# Recognition of ATP synthase subunit delta by a minibinder

The target is ATP synthase subunit delta from unclassified Oscillospiraceae.

Target sequence: MNETGREYATAIFEIALEEDIRNEIYDSLALVKRVFRRERVYIDFLMSPAIPSSDRIEALEQSFSGQINDHVLGLLTVMTLKGHIRYIFDCIEAFRVLYRESTAKSDAYVTSAVELTDDEKAKLKAALTKRSGHKVYMRYKIDPSLMGGLIVEMDNYRYDGSLKHKLKEIKEVMEQ

Starting binder sequence: NVMKLTPKQKEENKAMKAKLEERKAVTERDMAETRRKIAAVGGGGAEEDELREELQALQINHPFFIFPIGLLSRLFEANA

In silico complex, binder last:
């Protein structure tokens, strides 16, 4: 892995952490990777000394503005001006390593009155994965005292949609 | 800004423009073929979804050829 590419990745990863936009930066870099892998000539254009720097930067802006995060566009701009855009794939890979290391798995503890079907488990995992933005490790427990519904505990999130809980809330209101 | 080019740089820019034009033409052809396949499949489903994803990827790439080709054309004319 090229050290210059790693340095650029570290710099933009720090911005991604500071602004809490790691997913947005990751998605933008994935788009850049797809475009440049399909069309190597884009890198040749950006590296050419026979094209004024202002024209090369304008091409980046016309091609990517509104399609990627502004920090990623800035990254491409700086790498192009410094003659380092040839390291963009090394940069993207180094960012992916940092991203994976910083992304924690969430443990989701699901308690239900009866065993959930495989379809119900898959749907719940998909919903919790979308909510958390990263990989979710599912753990299931059966507790008939819930009478119905389910309890979900994930990270600092807790949802109690059990029938037991709803009846307790109604009872407390009635005893006031 | 007009940039003065050496004969070697003029040849390199000409080759680069030709490559960009080739890639643009291939992309346009692939877009047309993918649209035709979508029309033939009909009715939704996984096959149509895959074709529409492929078409979207091609549509994202296509604009990336237009501006550089125009720039190289202007640089070539300015150095004619």
């Amino acid at each position: 892995m090229n050290e210059t590419g790693r340095e650029y990745a570290t710099a933009i990863f720090e911005i991604a952490l500071e602004e809490d936009i790691r997913n947005e930066i990751y998605d933008s870099l994935a788009l850049v990777k797809r475009v440049f892998r399909r069309e190597r000539v884009y890198i040749d254009f950006l590296m050419s000394p026979a094209i004024p720097s202002s024209d090369r930067i304008e091409a980046l802006e016309q091609s990517f503005s509104g399609q990627i995060n502004d920090h990623v566009l800035g990254l491409l701009t700086v790498m192009t001006l410094k003659g380092h855009i040839r390291y963009i794939f090394d940069c993207i890979e180094a960012f992916r390593v940092l991203y994976r290391e910083s992304t924690a798995k969430s443990d989701a503890y699901v308690t239900s009155a009866v065993e959930l079907t495989d379809d119900e488990k898959a749907k719940l995992k998909a919903a919790l994965t979308k909510r958390s933005g990263h990989k979710v490790y599912m753990r299931y427990k059966i507790d008939p005292s819930l009478m119905g519904g389910l309890i979900v505990e994930m990270d600092n999130y807790r949802y109690d949609g059990s029938l037991k809980h709803k009846l307790k809330e109604i009872k407390e209101v009635m005893e006031q | 800004n007009v940039m003065k080019l050496t004969p070697k740089q003029k040849e390199e820019n000409k080759a680069m423009k030709a490559k960009l034009e080739e890639r643009k033409a291939v992309t346009e052809r692939d877009m047309a073929e993918t649209r035709r396949k979508i029309a033939a499949v009909g009715g939704g489903g996984a096959e149509e979804d895959e074709l529409r994803e492929e078409l979207q990827a091609l549509q994202i790439n296509h604009p990336f050829f237009i501006f550089p080709i125009g720039l190289l054309s202007r640089l070539f004319e300015a150095n004619a």

Every structure and binding effect described here is a computed prediction, not a measurement.

## Round 1: Met16Glu/Phe65Trp

For Met16Glu/Phe65Trp, predicted binding is lower than for the starting design, which remains the current lead. Met16, in the binder's first helix, rests on target Asp44 and Phe45, while Phe65, in its second, meets target Glu39 and Tyr42. The variant cannot be placed reliably. Glutamate may be repelled by Asp44, or tryptophan may be too bulky.

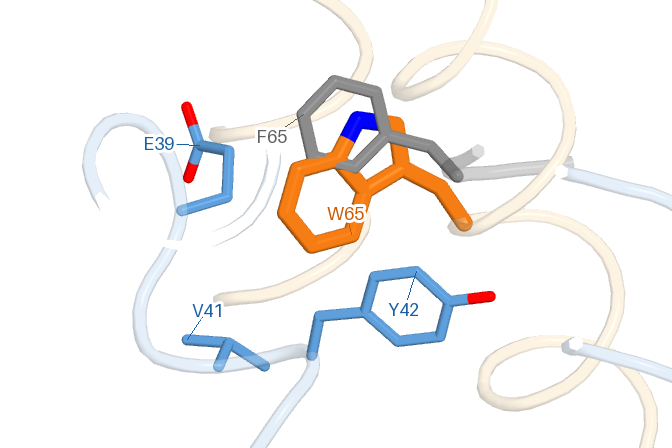
Phe65Trp beside target Glu39, Val41 and Tyr42, with the old side chain gray, the new one orange and target residues blue. Each close-up shows one of several predicted models, with close polar atoms joined by dashes; the description keeps to bonds found in a majority of the models.

## Round 2: Arg23Lys/Phe67Leu

The Arg23Lys/Phe67Leu variant shows poorer predicted binding. In the current lead, Arg23 forms a salt bridge with target Glu39, and binder Phe67 lies against target Glu58, Ala59 and Gln62. The new contacts are uncertain, but lysine's shorter reach or the loss of the flat ring could be responsible.

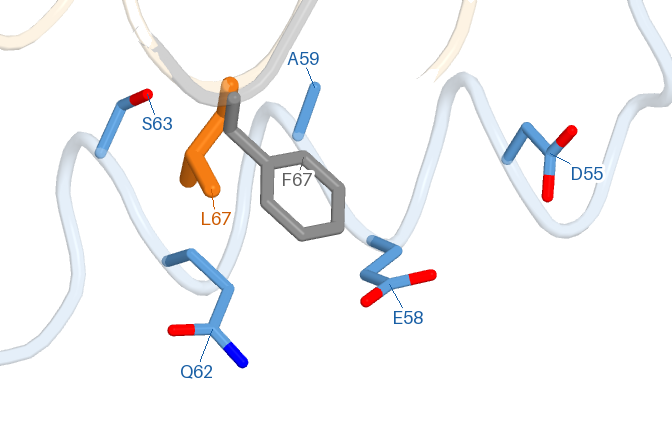
Phe67Leu with target Glu58, Ala59 and Gln62.

## Round 3: Met16Leu/Leu75Phe

Met16Leu/Leu75Phe on the binder leaves computed binding about level with the current lead, and is not carried forward. Leu16 keeps methionine's contact with target Phe45 but not Asp44. Binder Leu75 only grazes the target's Ala50–Pro52 loop, and Phe75 finds no lasting partner. Elsewhere, binder Asn13 loses its hydrogen bond to that loop, perhaps offset by binder Leu58 and Leu71 settling against target Arg38 and Phe45, respectively.

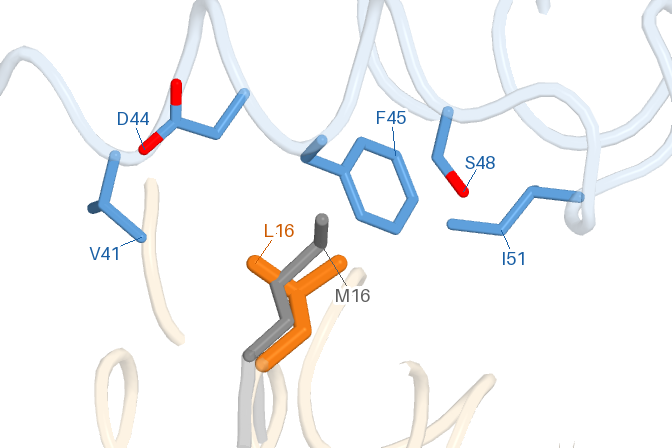
Met16Leu with target Asp44 and Phe45.

## Round 4: Met3Tyr

In the Met3Tyr variant, the modelled association is about as strong as in the current lead, which is retained. Met3, in the binder's N-terminal loop, covers target Ala50, Ile51 and Pro52. Tyrosine's placement is uncertain, so the contacts cannot explain this tolerance.

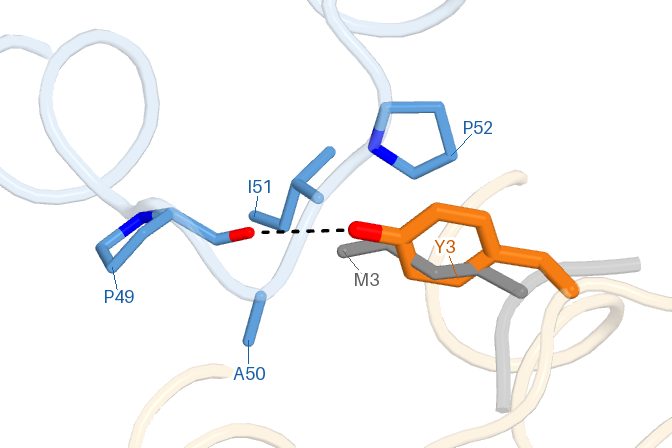
Met3Tyr with target Ala50, Ile51 and Pro52.

## Round 5: Leu20Ala/Ile60Ala

Following Leu20Ala/Ile60Ala, the complex is predicted to be less stable. Binder Leu20 ordinarily touches target Val41, and binder Ile60 touches target Leu31. No dependable arrangement emerges for the variant, but trimming both side chains to methyl groups probably removes hydrophobic contact from each helix.

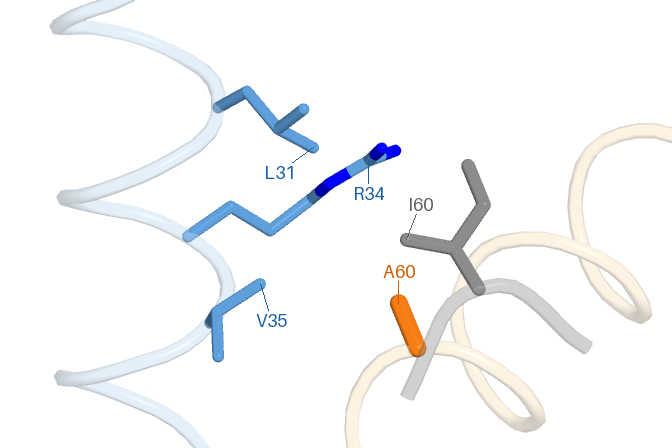
Ile60Ala overlaid on the current lead's pose, with target Leu31, Arg34 and Val35.

## Round 6: Leu20Ala

Leu20Ala alone is expected to lower affinity for the target. This edit therefore carries a cost without Ile60Ala, whose own effect remains unknown. Although the variant's geometry is unresolved, alanine is probably too short to reach target Val41 as leucine does.

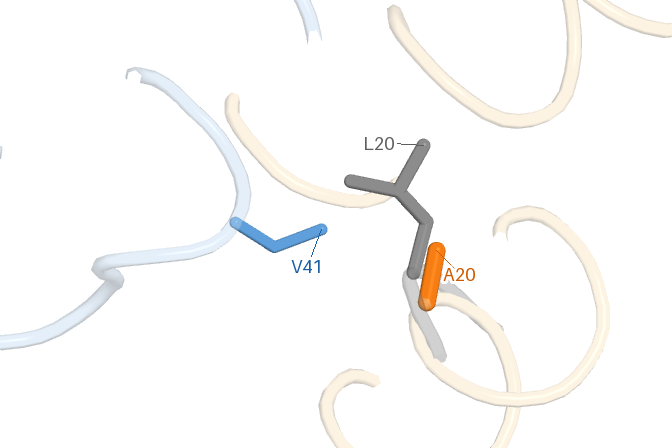
Leu20Ala overlaid on the current lead's pose, with target Val41.

## Round 7: Leu20Ala/Ala32Lys

For Leu20Ala/Ala32Lys, predicted binding to the target is lower. Ala32, further along the binder's first helix, has no persistent target contact, and the variant has no well-defined placement. The added lysine apparently cannot make up for shortening the side chain that faces target Val41.

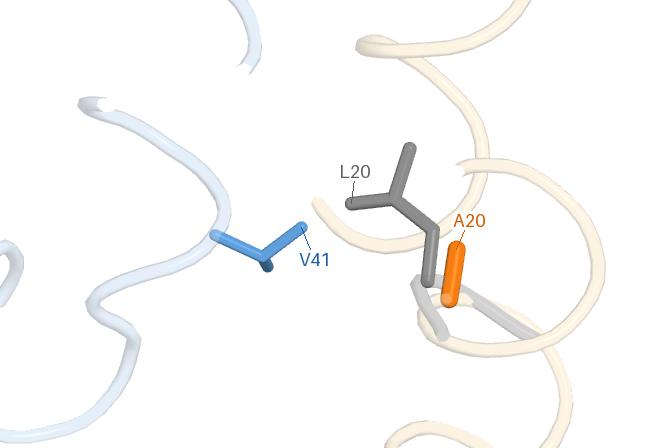
Leu20Ala from this variant, superimposed on the current lead's pose beside target Val41.

## Round 8: Leu58Glu/Ile60Thr

The Leu58Glu/Ile60Thr variant shows poorer computed binding. In the current lead's second helix, Leu58 brushes target Arg38 and Ile60 leans on target Leu31. Glutamate could in principle pair with the arginine, but no trustworthy structure supports this. Threonine may be too polar for its hydrophobic neighbour, though either edit could be at fault.

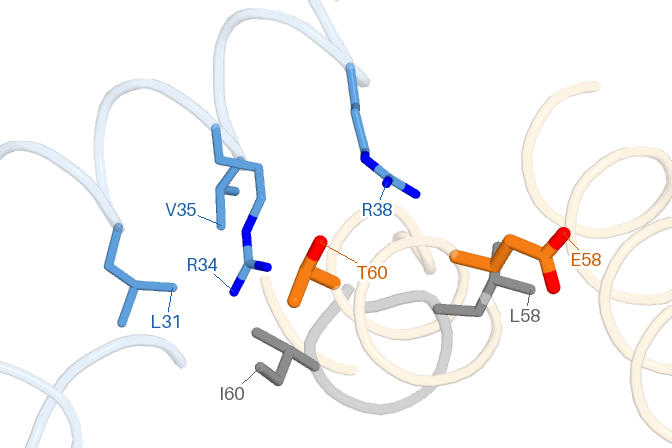
Leu58Glu/Ile60Thr overlaid on the current lead's pose, with target Leu31, Arg34, Val35 and Arg38.

## Round 9: Lys19Leu/Phe64Ala

Lys19Leu/Phe64Ala on the binder brings predicted binding below that of the current lead. Binder Lys19 lies along target Val41, and binder Phe64 nestles among the target's Val35, Tyr42, Ser63 and Phe64. The new contacts are unclear. Removing the ring plausibly empties a largely hydrophobic pocket, but the lysine edit may also contribute.

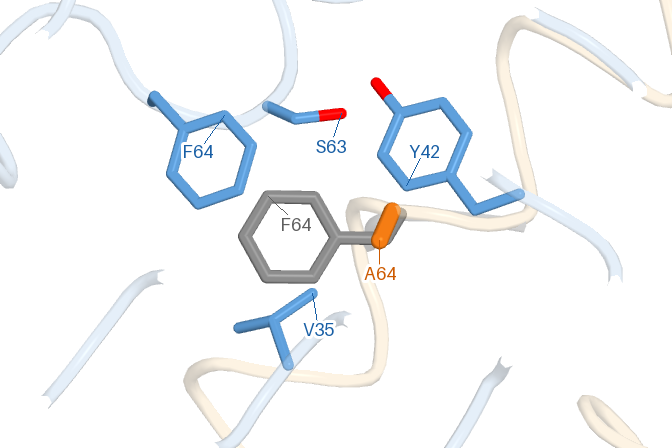
Binder Phe64Ala with target Val35, Tyr42, Ser63 and Phe64.

## Round 10: Glu53Phe/Leu71Val

In the Glu53Phe/Leu71Val variant, the modelled association is far stronger, and this design becomes the current lead. Both edits lie in the second helix. Glu53 has no regular partner, whereas Phe53 lightly touches target Arg34. Val71 keeps leucine's contact with target Asp55 and adds target Phe45.

Binder Arg74 also gains a salt bridge to Asp55, although binder Asn13 loses its hydrogen bond to target Ala50. The added nonpolar contact and ion pair may explain the gain, which cannot be assigned to either edit alone.

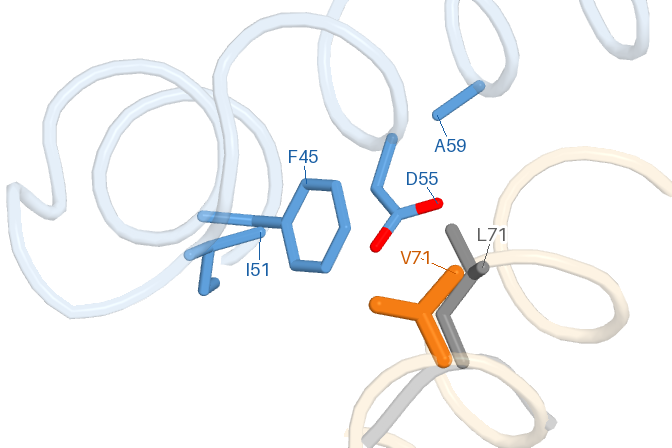
Leu71Val with target Phe45, Ile51, Asp55 and Ala59.

## Round 11: Leu5Tyr

Following Leu5Tyr, the computed complex is less stable. In the binder's N-terminal loop, tyrosine preserves leucine's contact with target Ala50 and adds a hydrogen bond to its backbone, but binder Met3 loses touch with target Pro52. The larger ring may displace the loop, costing more than the new bond returns.

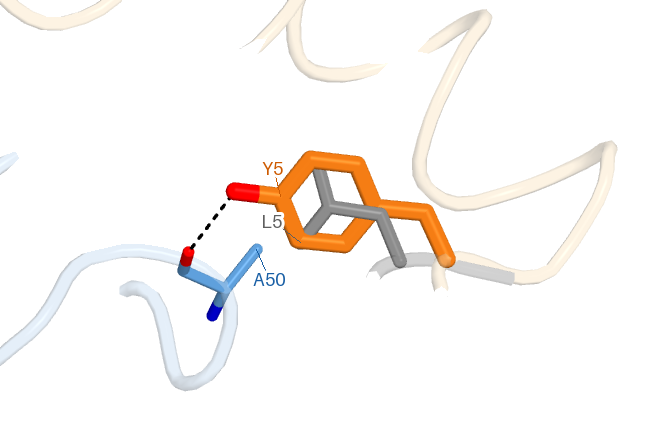
Leu5Tyr with target Ala50.

## Round 12: Phe64Tyr/Leu75Phe

Phe64Tyr/Leu75Phe in the binder is expected to lower affinity sharply. In the current lead, Phe64 occupies the pocket by target Val35 and Tyr42, and Leu75 now sits against target Ile51 and Pro52. The variant yields no reliable bound structure.

Burying a hydroxyl without a partner is costly, and Leu75Phe is tolerated alongside Met16Leu in round 3, so suspicion falls on tyrosine. However, position 75 is now more closely engaged, and extra bulk there could also hurt.

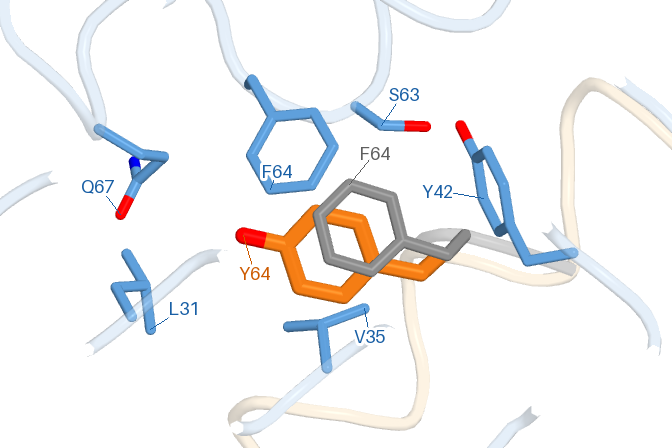
Binder Phe64Tyr with target Val35, Tyr42, Ser63 and Phe64.

## Round 13: Arg23Gln

For Arg23Gln, predicted binding to the target is lower. Glutamine still touches target Glu39 but, being neutral, cannot keep arginine's salt bridge. The edit also removes a like charge from near target Arg38, which suggests that the ion pair is worth more than relief from that repulsion.

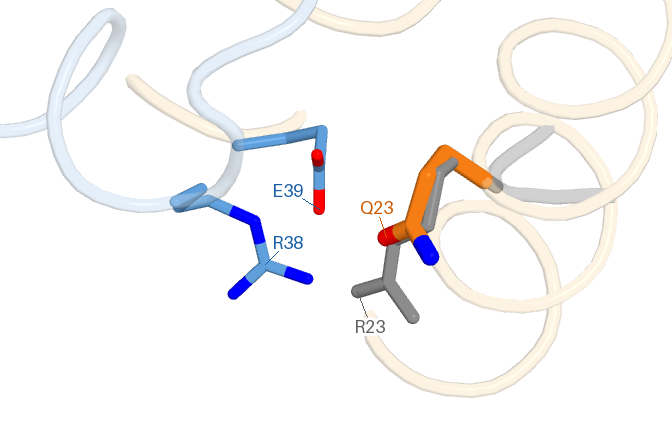
Arg23Gln with target Arg38 and Glu39.

## Round 14: Leu20Met/Gln59Lys

The Leu20Met/Gln59Lys variant shows essentially unchanged predicted binding and is set aside. Binder Leu20 here contacts target Val41 and Tyr42; methionine keeps Val41 and exchanges Tyr42 for Phe45. Neither residue at binder position 59 engages the target steadily. Taken with the alanine variants, this suggests that position 20 needs hydrophobic reach more than an exact shape.

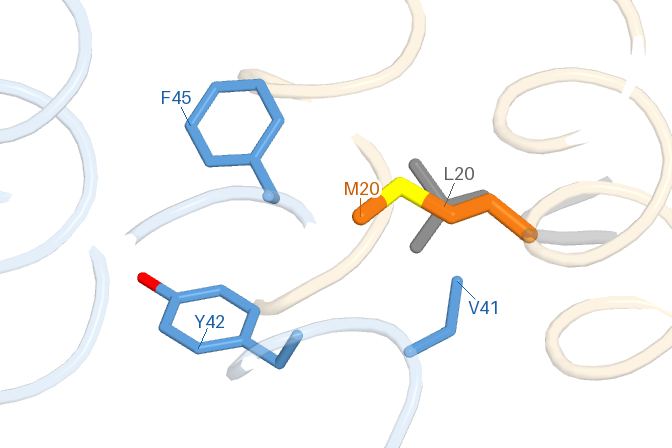
Leu20Met with target Val41, Tyr42 and Phe45.

## Round 15: Glu48Tyr/Pro63Ala

Glu48Tyr/Pro63Ala on the binder lifts computed binding far above that of the current lead, and both edits are carried forward. Position 48 makes no sustained target contact before or after. Pro63 skims target Ser63, and Ala63 only skims Ser63 and Gln62.

The new contacts arise mainly elsewhere. Binder Gln56 hydrogen-bonds to target Gln67, while binder Asn61 bonds to the backbone of target Val35 and rests against target Glu39. Proline lacks the amide hydrogen that a helix uses, so replacing it may let the second helix seat better, although Tyr48 could share the credit.

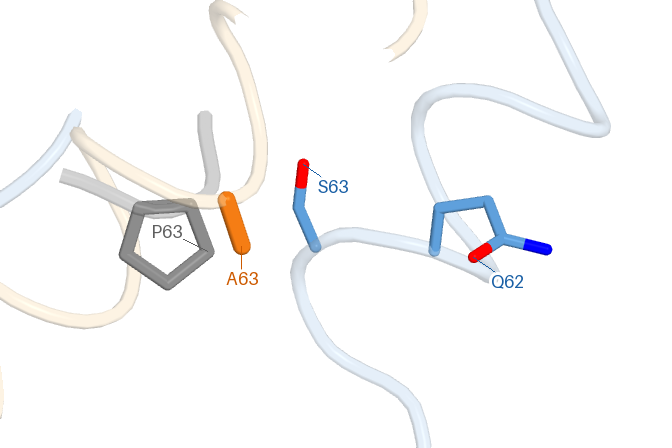
Pro63Ala with target Gln62 and Ser63.

## Round 16: Pro68Ala

In the Pro68Ala variant, the predicted association is much stronger than in the current lead, which it replaces. Alanine contacts target Phe45 just as proline does. Binder Asn13 regains its hydrogen bond to target Ala50, and binder Ala63 closes onto target Ser63. Meanwhile, binder Asn61 loses its hydrogen bond to target Val35, and binder Phe64 and Phe67 release target Ser63 and Asp55, respectively.

These trades do not obviously explain so large a gain from one edit. A more regular second helix is a plausible cause.

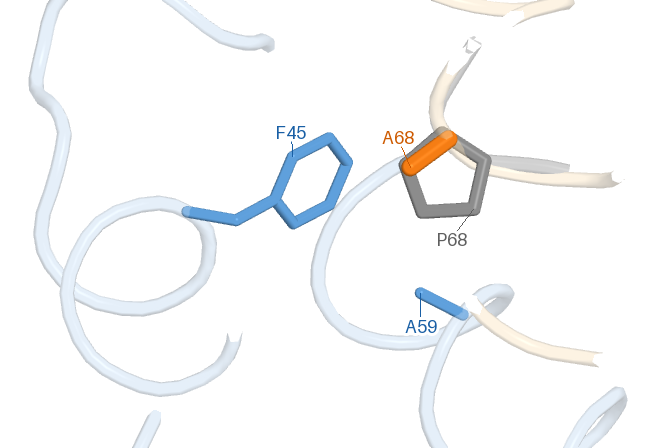
Pro68Ala with target Phe45 and Ala59.

## Round 17: Met3Ile/Phe67Tyr

Following Met3Ile/Phe67Tyr, the modelled complex is about equally stable, so the current lead stands. Tyr67 keeps the ring's contacts with target Glu58, Ala59 and Gln62 and adds a hydrogen bond to target Asp55. Ile3 holds target Pro52 but gives up methionine's contacts with Ala50 and Ile51, and binder Asn13 loses its hydrogen bond. The gains and losses may cancel.

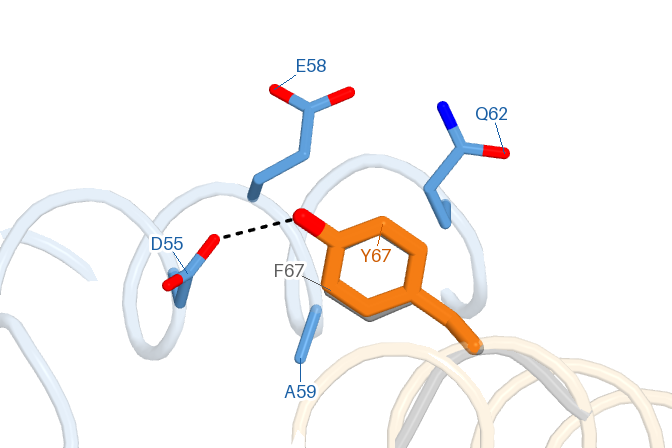
Phe67Tyr with target Asp55, Glu58, Ala59 and Gln62.

## Round 18: Ile60Val/Phe65Leu

Ile60Val/Phe65Leu is expected to leave affinity roughly intact, and is not adopted. Val60 loses target Leu31 but retains the target's Val35, Ser63, Phe64 and Gln67. Where binder Phe65 rests on target Glu39, leucine only grazes Glu39 and Val41. A new hydrogen bond from binder Thr27 to Glu39, and contact between binder Phe64 and target Val41, may compensate.

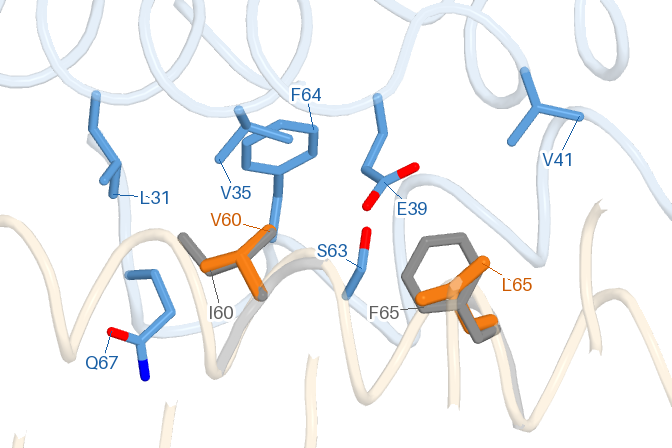
Ile60Val/Phe65Leu with target Leu31, Val35, Glu39 and Val41.

## What the target favors

The best design overall comes from round 16. It carries Glu48Tyr/Glu53Phe/Pro63Ala/Pro68Ala/Leu71Val and is predicted to bind far better than the starting design.

Final binder sequence: NVMKLTPKQKEENKAMKAKLEERKAVTERDMAETRRKIAAVGGGGAEYDELRFELQALQINHAFFIFAIGVLSRLFEANA

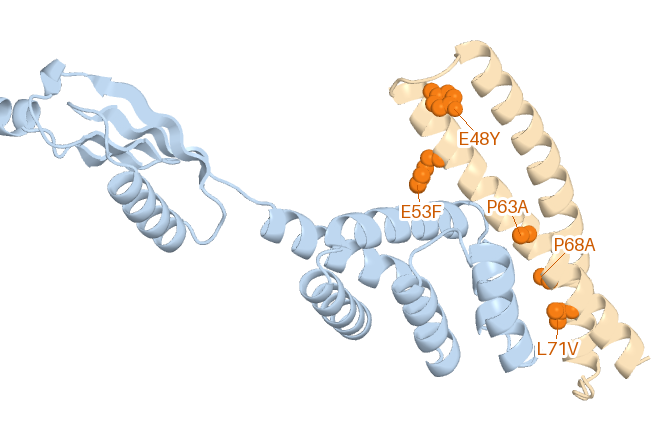
The final complex, with the target pale blue, the binder pale orange and side chains that differ from the start as orange spheres.

The predictions favor a largely nonpolar face on the binder's second helix, with alanine rather than proline at 68 and probably at 63. Binder Phe53 and Ile60 cover the region around target Leu31, and binder Phe64, Ala68 and Val71 gather around target Phe45. An aromatic ring at binder position 67 lies over target Glu58, Ala59 and Gln62. On the first helix, leucine or methionine appears to suit positions 16 and 20, facing target Phe45 and Val41. Binder Met3, Leu5, Leu72 and Leu75 enclose the target's Ala50–Pro52 loop.

Complementary polar groups surround this core in the model. Binder Arg23 and Arg74 pair with target Glu39 and Asp55, and binder Asn13 and Gln56 hydrogen-bond to target Ala50 and Gln67. Binder Asp30, Glu50 and Glu54, which no edit tests, form salt bridges to the target's Arg34 and Arg38 patch.

The predictions disfavor alanine at binder position 20, a neutral glutamine at 23 and tyrosine at 5. Paired edits also warn, less decisively, against an acid at 16, alanine or threonine at 60, alanine or tyrosine at 64, and leucine at 67. Overall, they favor an uninterrupted helix that keeps the hydrophobic patches covered and the nearby charges paired.